# Side-chain replacements in a minibinder against a Bacteroidota heme oxygenase

The binder covered a patch of helices and neighboring loops on a Bacteroidota heme oxygenase, where exposed hydrophobic side chains lay among charged ones. The 91-residue design met this surface mainly with its helices 1, 4 and 5. Nothing was assayed, so every structure and effect on binding here is a model's prediction.

Target: MVLEKVRLATAENHQYLEAQLLPYLEHIDTKDQYGTLLNAFYGYIHPVQELIHSNIDTTVVPDIQKRRNAALILGDLDSLGLPLSNERSTSLPAISDHASAMGALYVLEGSTLGGKIISKKIADRLNITEGLLFFRGYGSETGPMWKDFTQYLEHPANQEHAEKLAYTASETFRLFGTWFENQLSIVKQS

Starting binder: MRSSEVQAALLRLEKLVKEGFKNSPELLRDAKEMIRGLAEVVGAEGLRENDAEVQAAKSPNEAKSILRMAYIYVLLNPELRRLLREGRRAQ

Co-folded model of the target and the binder:
Amino acid sequence: MVLEKVRLATAENHQYLEAQLLPYLEHIDTKDQYGTLLNAFYGYIHPVQELIHSNIDTTVVPDIQKRRNAALILGDLDSLGLPLSNERSTSLPAISDHASAMGALYVLEGSTLGGKIISKKIADRLNITEGLLFFRGYGSETGPMWKDFTQYLEHPANQEHAEKLAYTASETFRLFGTWFENQLSIVKQS
Amino acid sequence: MRSSEVQAALLRLEKLVKEGFKNSPELLRDAKEMIRGLAEVVGAEGLRENDAEVQAAKSPNEAKSILRMAYIYVLLNPELRRLLREGRRAQ
């Protein structure tokens, strides 16, 4: 199964990404710190998503236009009165065909699975009800959306190029992690 | 005047996207009415395409996805996003 191959191939870099993200989440006490988190996500996911949309085979992923979009971060920032940063990652996974786009999409779609926990933690710590749409993702539909996505992963086209798909997913996690390491510095005191 | 009508429609779309987590026949009906009204007021081709899709929707889950697509369309359109921001400030 492609899903099992990708999960195994990405486990280490997924943990690396979480190691950058989770300490920041535990430290968030202000809207400005949340704005930094939202901008860090946007600065990586937006350019990756554009590469995905330019390369994805819509017959393999027929619901691509219904998938979570980094534009939701724009709405979240606007709702909180927070500015959009101009900083974007220029270290992006190599996405040049469907298989590489599918690998990167795996990372973006997988990130929706933790969104309920992240959005609740932010809402509770900041006592806010606005600015949570990106992390809430699909809400109660997270399970069904993930199930459909994993069925797309098993498409023959993806099975044929599963190694490239898995490699790109792993690189997508790794570069996401190095971007977060650079962008999510809570304290740089010296 | 037309600007304020657009702002009200965009705010309603945003509200449904934020609150529409319950799978119910009411959500499906509300989504169909809201997208139809929004497409008429705004007149943008992308929203007319969302209207056609939502009228064919058969389940609340389909409606939620179409509402999200419409909201994303609004956020990616600089003029509509600006009108939404202005609408929030007028509240």

Each candidate was built on, and compared with, the best design so far, called the template. Replacements always refer to the binder.

## Helix 4 and its flanking helices

The M69Q replacement was predicted to boost affinity. On helix 4, methionine had rested against the target's Q65 and K66. Glutamine kept touching K66 and added a hydrogen bond to it, so an amide probably suited this polar spot better. This candidate became the template.

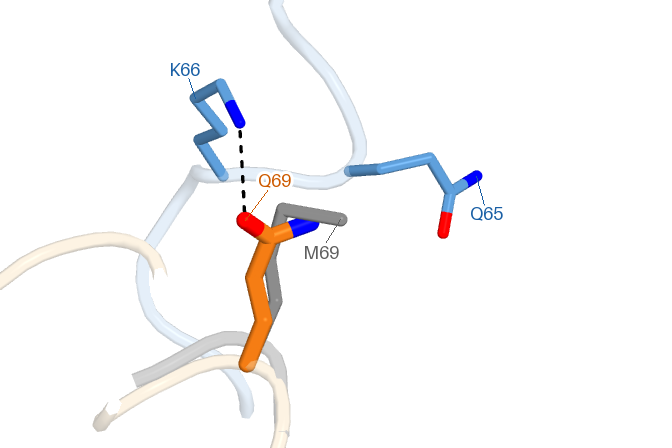
M69Q beside the target's Q65 and K66, with the old side chain gray, the new one orange and target residues blue. Throughout, dashed lines are the polar contacts of just the one model drawn; the text counts only contacts that most of the models share.

Q69H+R88L came out as affinity-lowering in the prediction. Histidine lay against the target's Q65 and gave up the hydrogen bond to K66, while leucine on helix 5 only grazed the target's D78, where arginine had rested. Either loss could have been responsible.

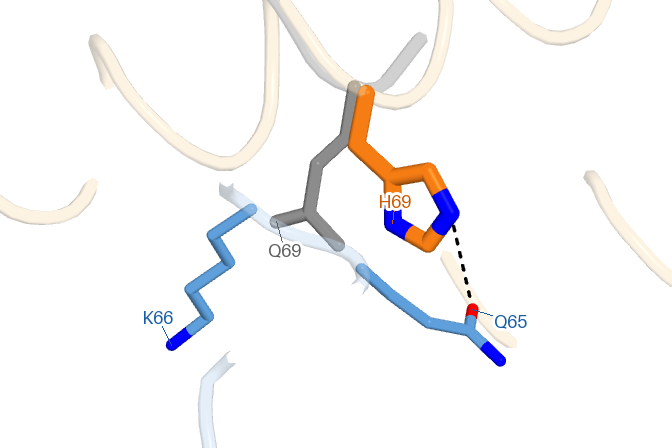
Q69H with the target's Q65 and K66.

With K18E+R85Y in place, the modelled binder bound about the same, and the template stayed. Position 18 on helix 1 lost its salt bridge to the target's E130, and position 85 on helix 5 lost its bridge to D78. The new side chains still leaned on the target's L133 and D78, respectively, which suggested that those charge pairs were dispensable.

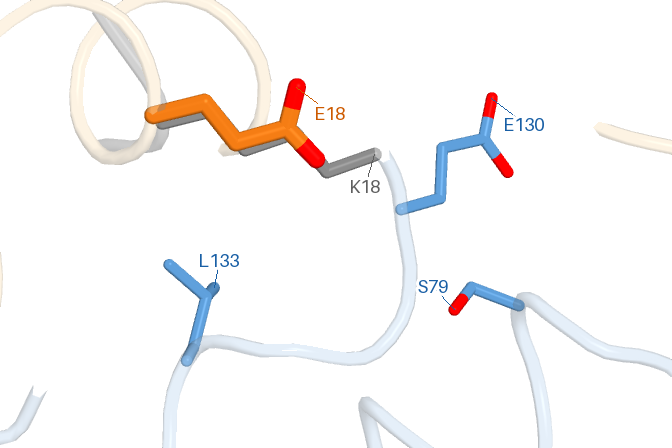
K18E with the target's S79, E130 and L133.

For F21S+N61Y, expected binding was on par with the template's, so neither was kept. Serine on helix 1 gave up phenylalanine's contacts with the target's L133, R136 and G139. Tyrosine on helix 4 touched the target's E141 without asparagine's hydrogen bond. The contacts did not explain why these losses cost so little.

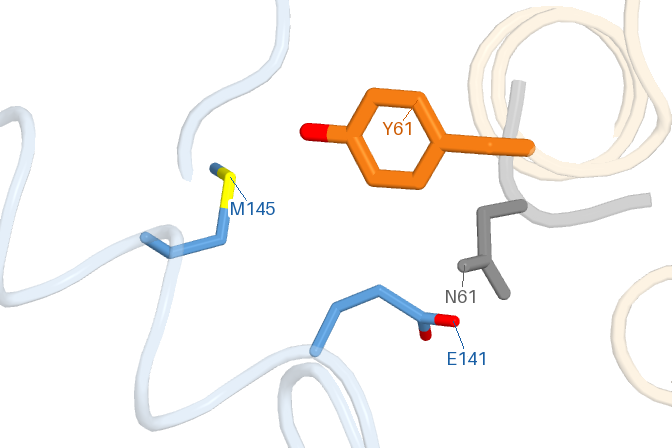
N61Y with the target's E141 and M145.

## Helix 4 along the target's K66 and L72

S65D compromised predicted affinity. Serine had only brushed the target's K66, whereas aspartate formed a salt bridge with it. However, the binder's E53 lost its own bridge to that lysine, so the new pair may simply have displaced an old one, while the binder's V17 and N61 also lost packing.

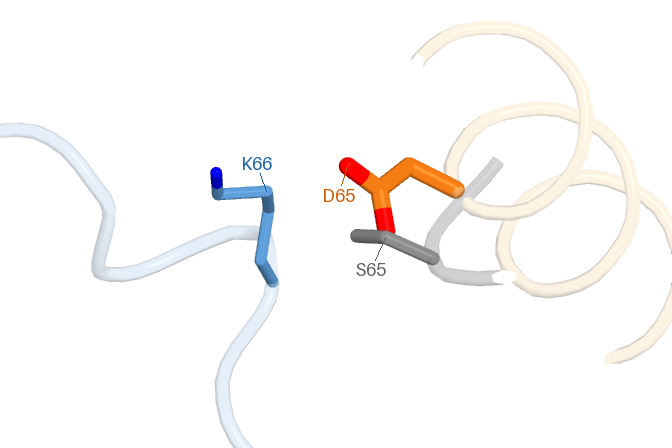
S65D with the target's K66.

N61K+R68H was also computed to lower affinity. Lysine traded a hydrogen bond for a salt bridge with the target's E141. The binder's R68 had hydrogen-bonded to the backbone of the target's K66 and lain against Y138, but histidine only skimmed the target's L72. The shorter reach at 68 may have outweighed the new charge pair.

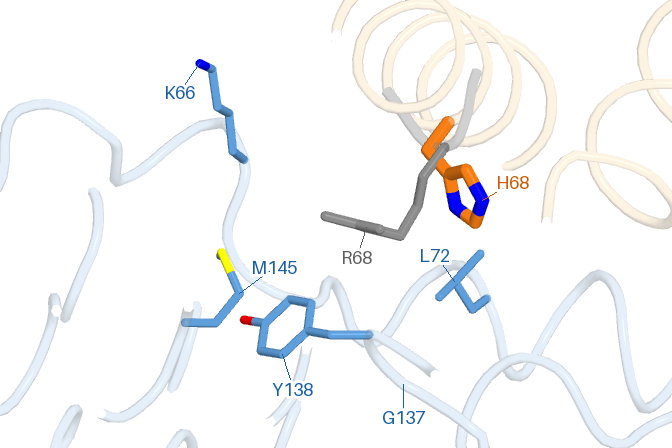
R68H with the target's K66, L72, G137, Y138 and M145.

With Y71Q, the binder was predicted to bind far worse. Tyrosine on helix 4 had sat against the target's L72 and L133, which glutamine scarcely reached, and the binder's V17 and K18 also came off L133. A flexible amide was probably a poor substitute for a ring against these leucines.

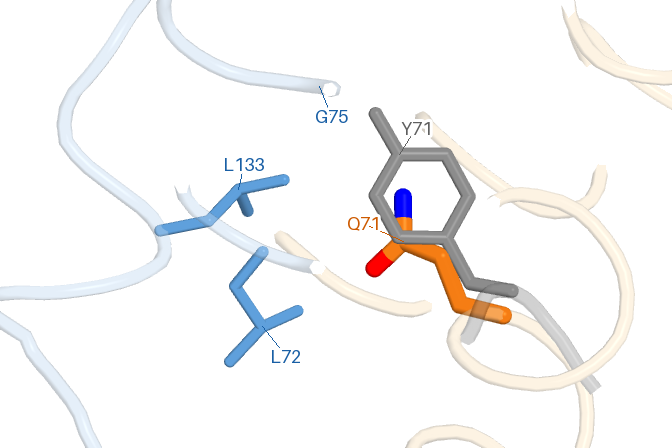
Y71Q with the target's L72, G75 and L133.

For F21Y+L75R, we'd expect much weaker binding than the template's. The candidate could not be placed reliably on the target, so its contacts were unknown. The binder's L75 had fitted against the target's A71, L72 and G75, a nonpolar spot that would likely resist a long, charged arginine. The hydroxyl added at 21 could also have contributed.

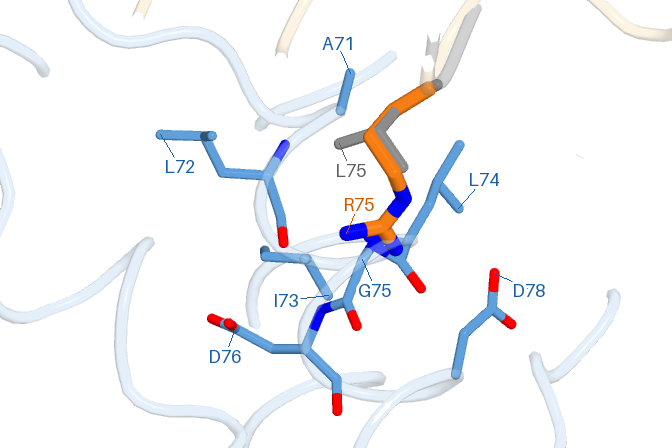
L75R laid onto the earlier design's pose, with the target's A71, L72, I73, L74, G75, D76 and D78.

N61D+R68Q reduced modelled affinity. Aspartate lost touch with the target's E141, perhaps through like-charge repulsion. Glutamine settled against the target's L72 instead of reaching the K66 backbone and Y138. The two effects could not be separated.

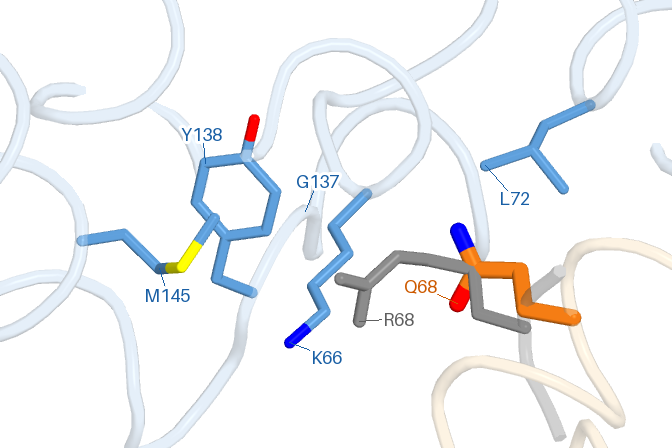
R68Q with the target's K66, L72, G137, Y138 and M145.

Q69F was classed as affinity-lowering by the model. Like histidine earlier, phenylalanine rested on the target's Q65 and made no hydrogen bond to K66. With no second replacement involved, this supported a preference for an amide over a ring here.

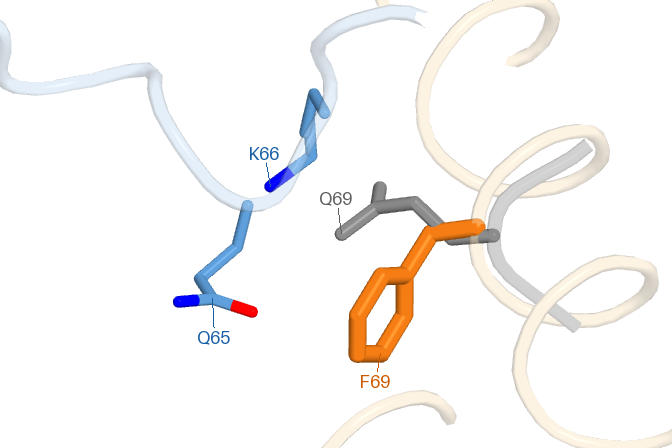
Q69F with the target's Q65 and K66.

Carrying R68K+R81I, the binder was expected to bind far worse, and no dependable bound arrangement emerged. Lysine kept the charge at 68 but lacked arginine's broad hydrogen-bonding head. Isoleucine on helix 5 could not replace R81's salt bridge to the target's D78. Either might have unsettled the interface.

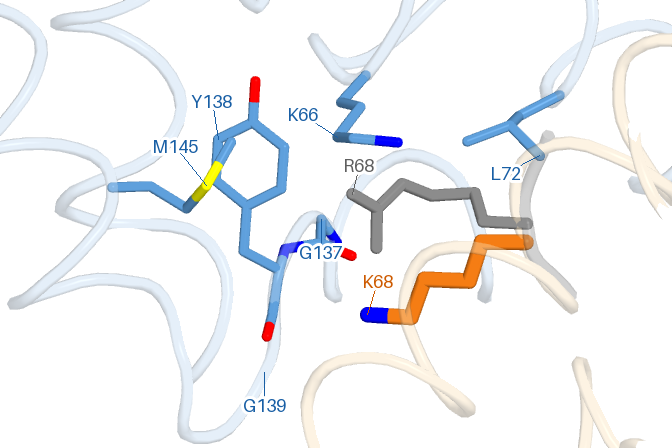
R68K laid onto the earlier design's pose, with the target's K66, L72, G137, Y138, G139 and M145.

For R68I alone, predicted binding was far weaker than the template's. Isoleucine lost the target's K66 backbone and Y138 and hardly met L72, while the binder's E53, K64 and Q69 also shed contacts. Arginine's length and polar tip seemed to help seat this stretch of helix 4.

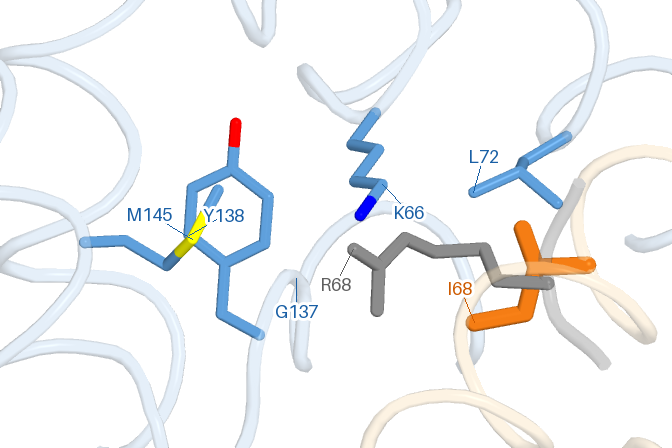
R68I with the target's K66, L72, G137, Y138 and M145.

Q69N left computed affinity about unchanged, and glutamine was retained. The shorter amide hydrogen-bonded to the backbone of the target's Q65 instead of to K66. Apparently either partner would do.

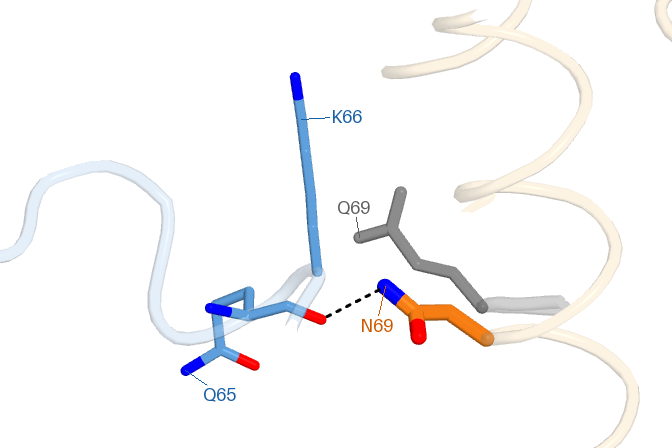
Q69N with the target's Q65 and K66.

## From the target's A71 to the S79 edge

R68H+L75N was modelled as strongly affinity-lowering. Histidine held no lasting contact with the target. Asparagine stayed against the target's A71 and hydrogen-bonded to the G75 backbone, but lost L72. A polar group may have been a poor trade for leucine's bulk, though the missing R68 confounded that reading.

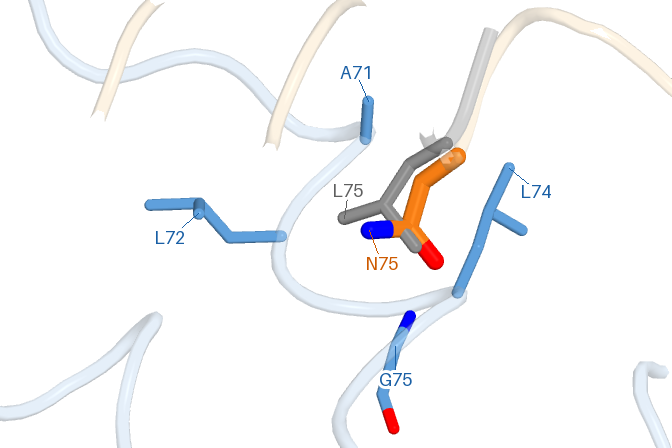
L75N with the target's A71, L72, L74 and G75.

With I72V+L76E in place, the binder was predicted to bind better, and this candidate became the template. Both positions lay on helix 4. Valine kept isoleucine's contacts with the target's N69 and L72. Glutamate still touched the target's A71, but came near the like-charged E50. The binder's E53 lost its bridge to the target's K66, and R68 lost its K66 and Y138 contacts. The contacts did not explain the gain, and neither replacement was tried alone.

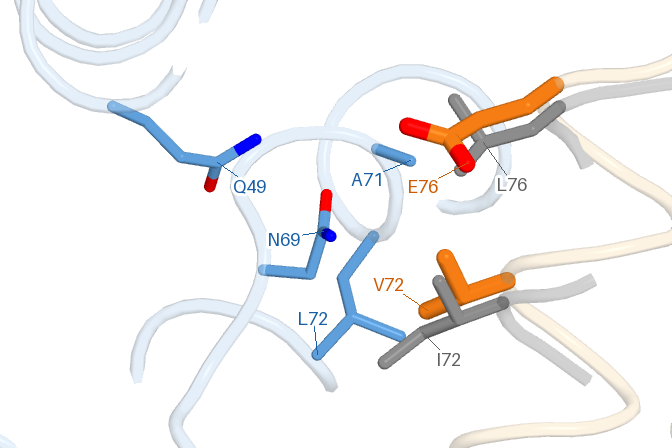
I72V+L76E with the target's Q49, N69, A71 and L72.

For E14M+K64E, we'd expect binding on par with the new template's, so it was not adopted. The binder's E14 on helix 1 and K64 on helix 4 had only brushed the target's S79 and S140, respectively, and both replacements lost touch. Little was apparently at stake at these edges.

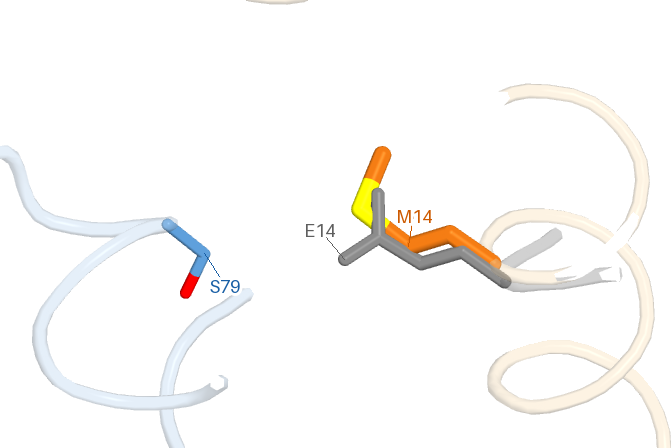
E14M with the target's S79.

Y71W sharply compromised predicted affinity. Despite its larger ring, tryptophan made only marginal contact with the target's L72 and L133, and the binder's R81 and R88 lost their contacts with D78. Taken with Y71Q, this suggested that tyrosine's particular size and shape mattered.

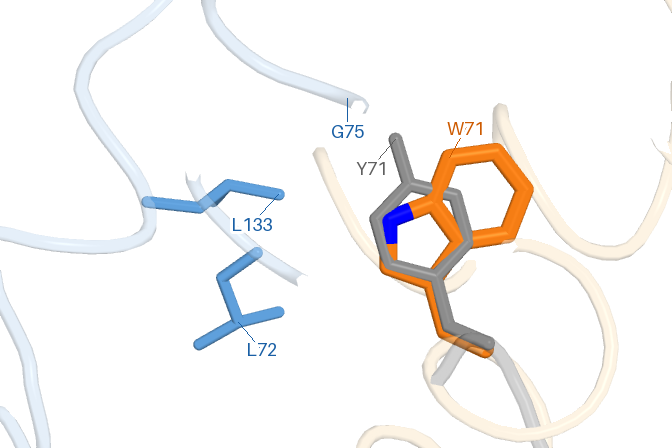
Y71W with the target's L72, G75 and L133.

## The whole interface

The best design carried M69Q+I72V+L76E. Its predicted binding was far better than the starting design's, and its interface was modelled with confidence.

Final binder: MRSSEVQAALLRLEKLVKEGFKNSPELLRDAKEMIRGLAEVVGAEGLRENDAEVQAAKSPNEAKSILRQAYVYVLENPELRRLLREGRRAQ

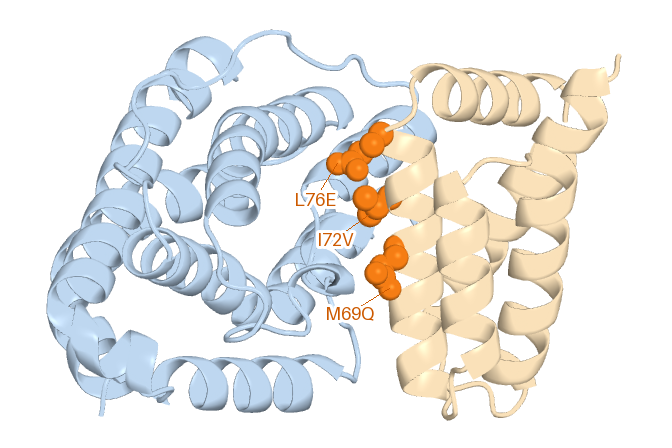
The final complex, with the target pale blue, the binder pale orange and side chains that differ from the start as orange spheres.

The predictions favored a nonpolar center, with the binder's Y71 against the target's L72 and L133, V72 beside L72, and L75 over A71 and G75. Tyrosine at 71 beat both glutamine and tryptophan. Polar or charged residues at 75 looked risky, although they were only tried in pairs. The binder's E76 was favored together with V72, for unclear reasons.

Near the target's Q65 and K66, the predictions favored an amide at binder position 69 and disfavored rings there, as well as aspartate at 65. Arginine at 68 looked worth keeping: every candidate that replaced it fared worse, even though its contacts had faded in the final model.

Around the rim, the binder's R81, R85 and R88 met the target's D78, while V17, K18 and F21 covered L133. Paired replacements at 18 and 85, 21 and 61, and 14 and 64 were tolerated. The predictions favored preserving the central fit over adding salt bridges, since neither candidate whose new side chain formed one came out ahead.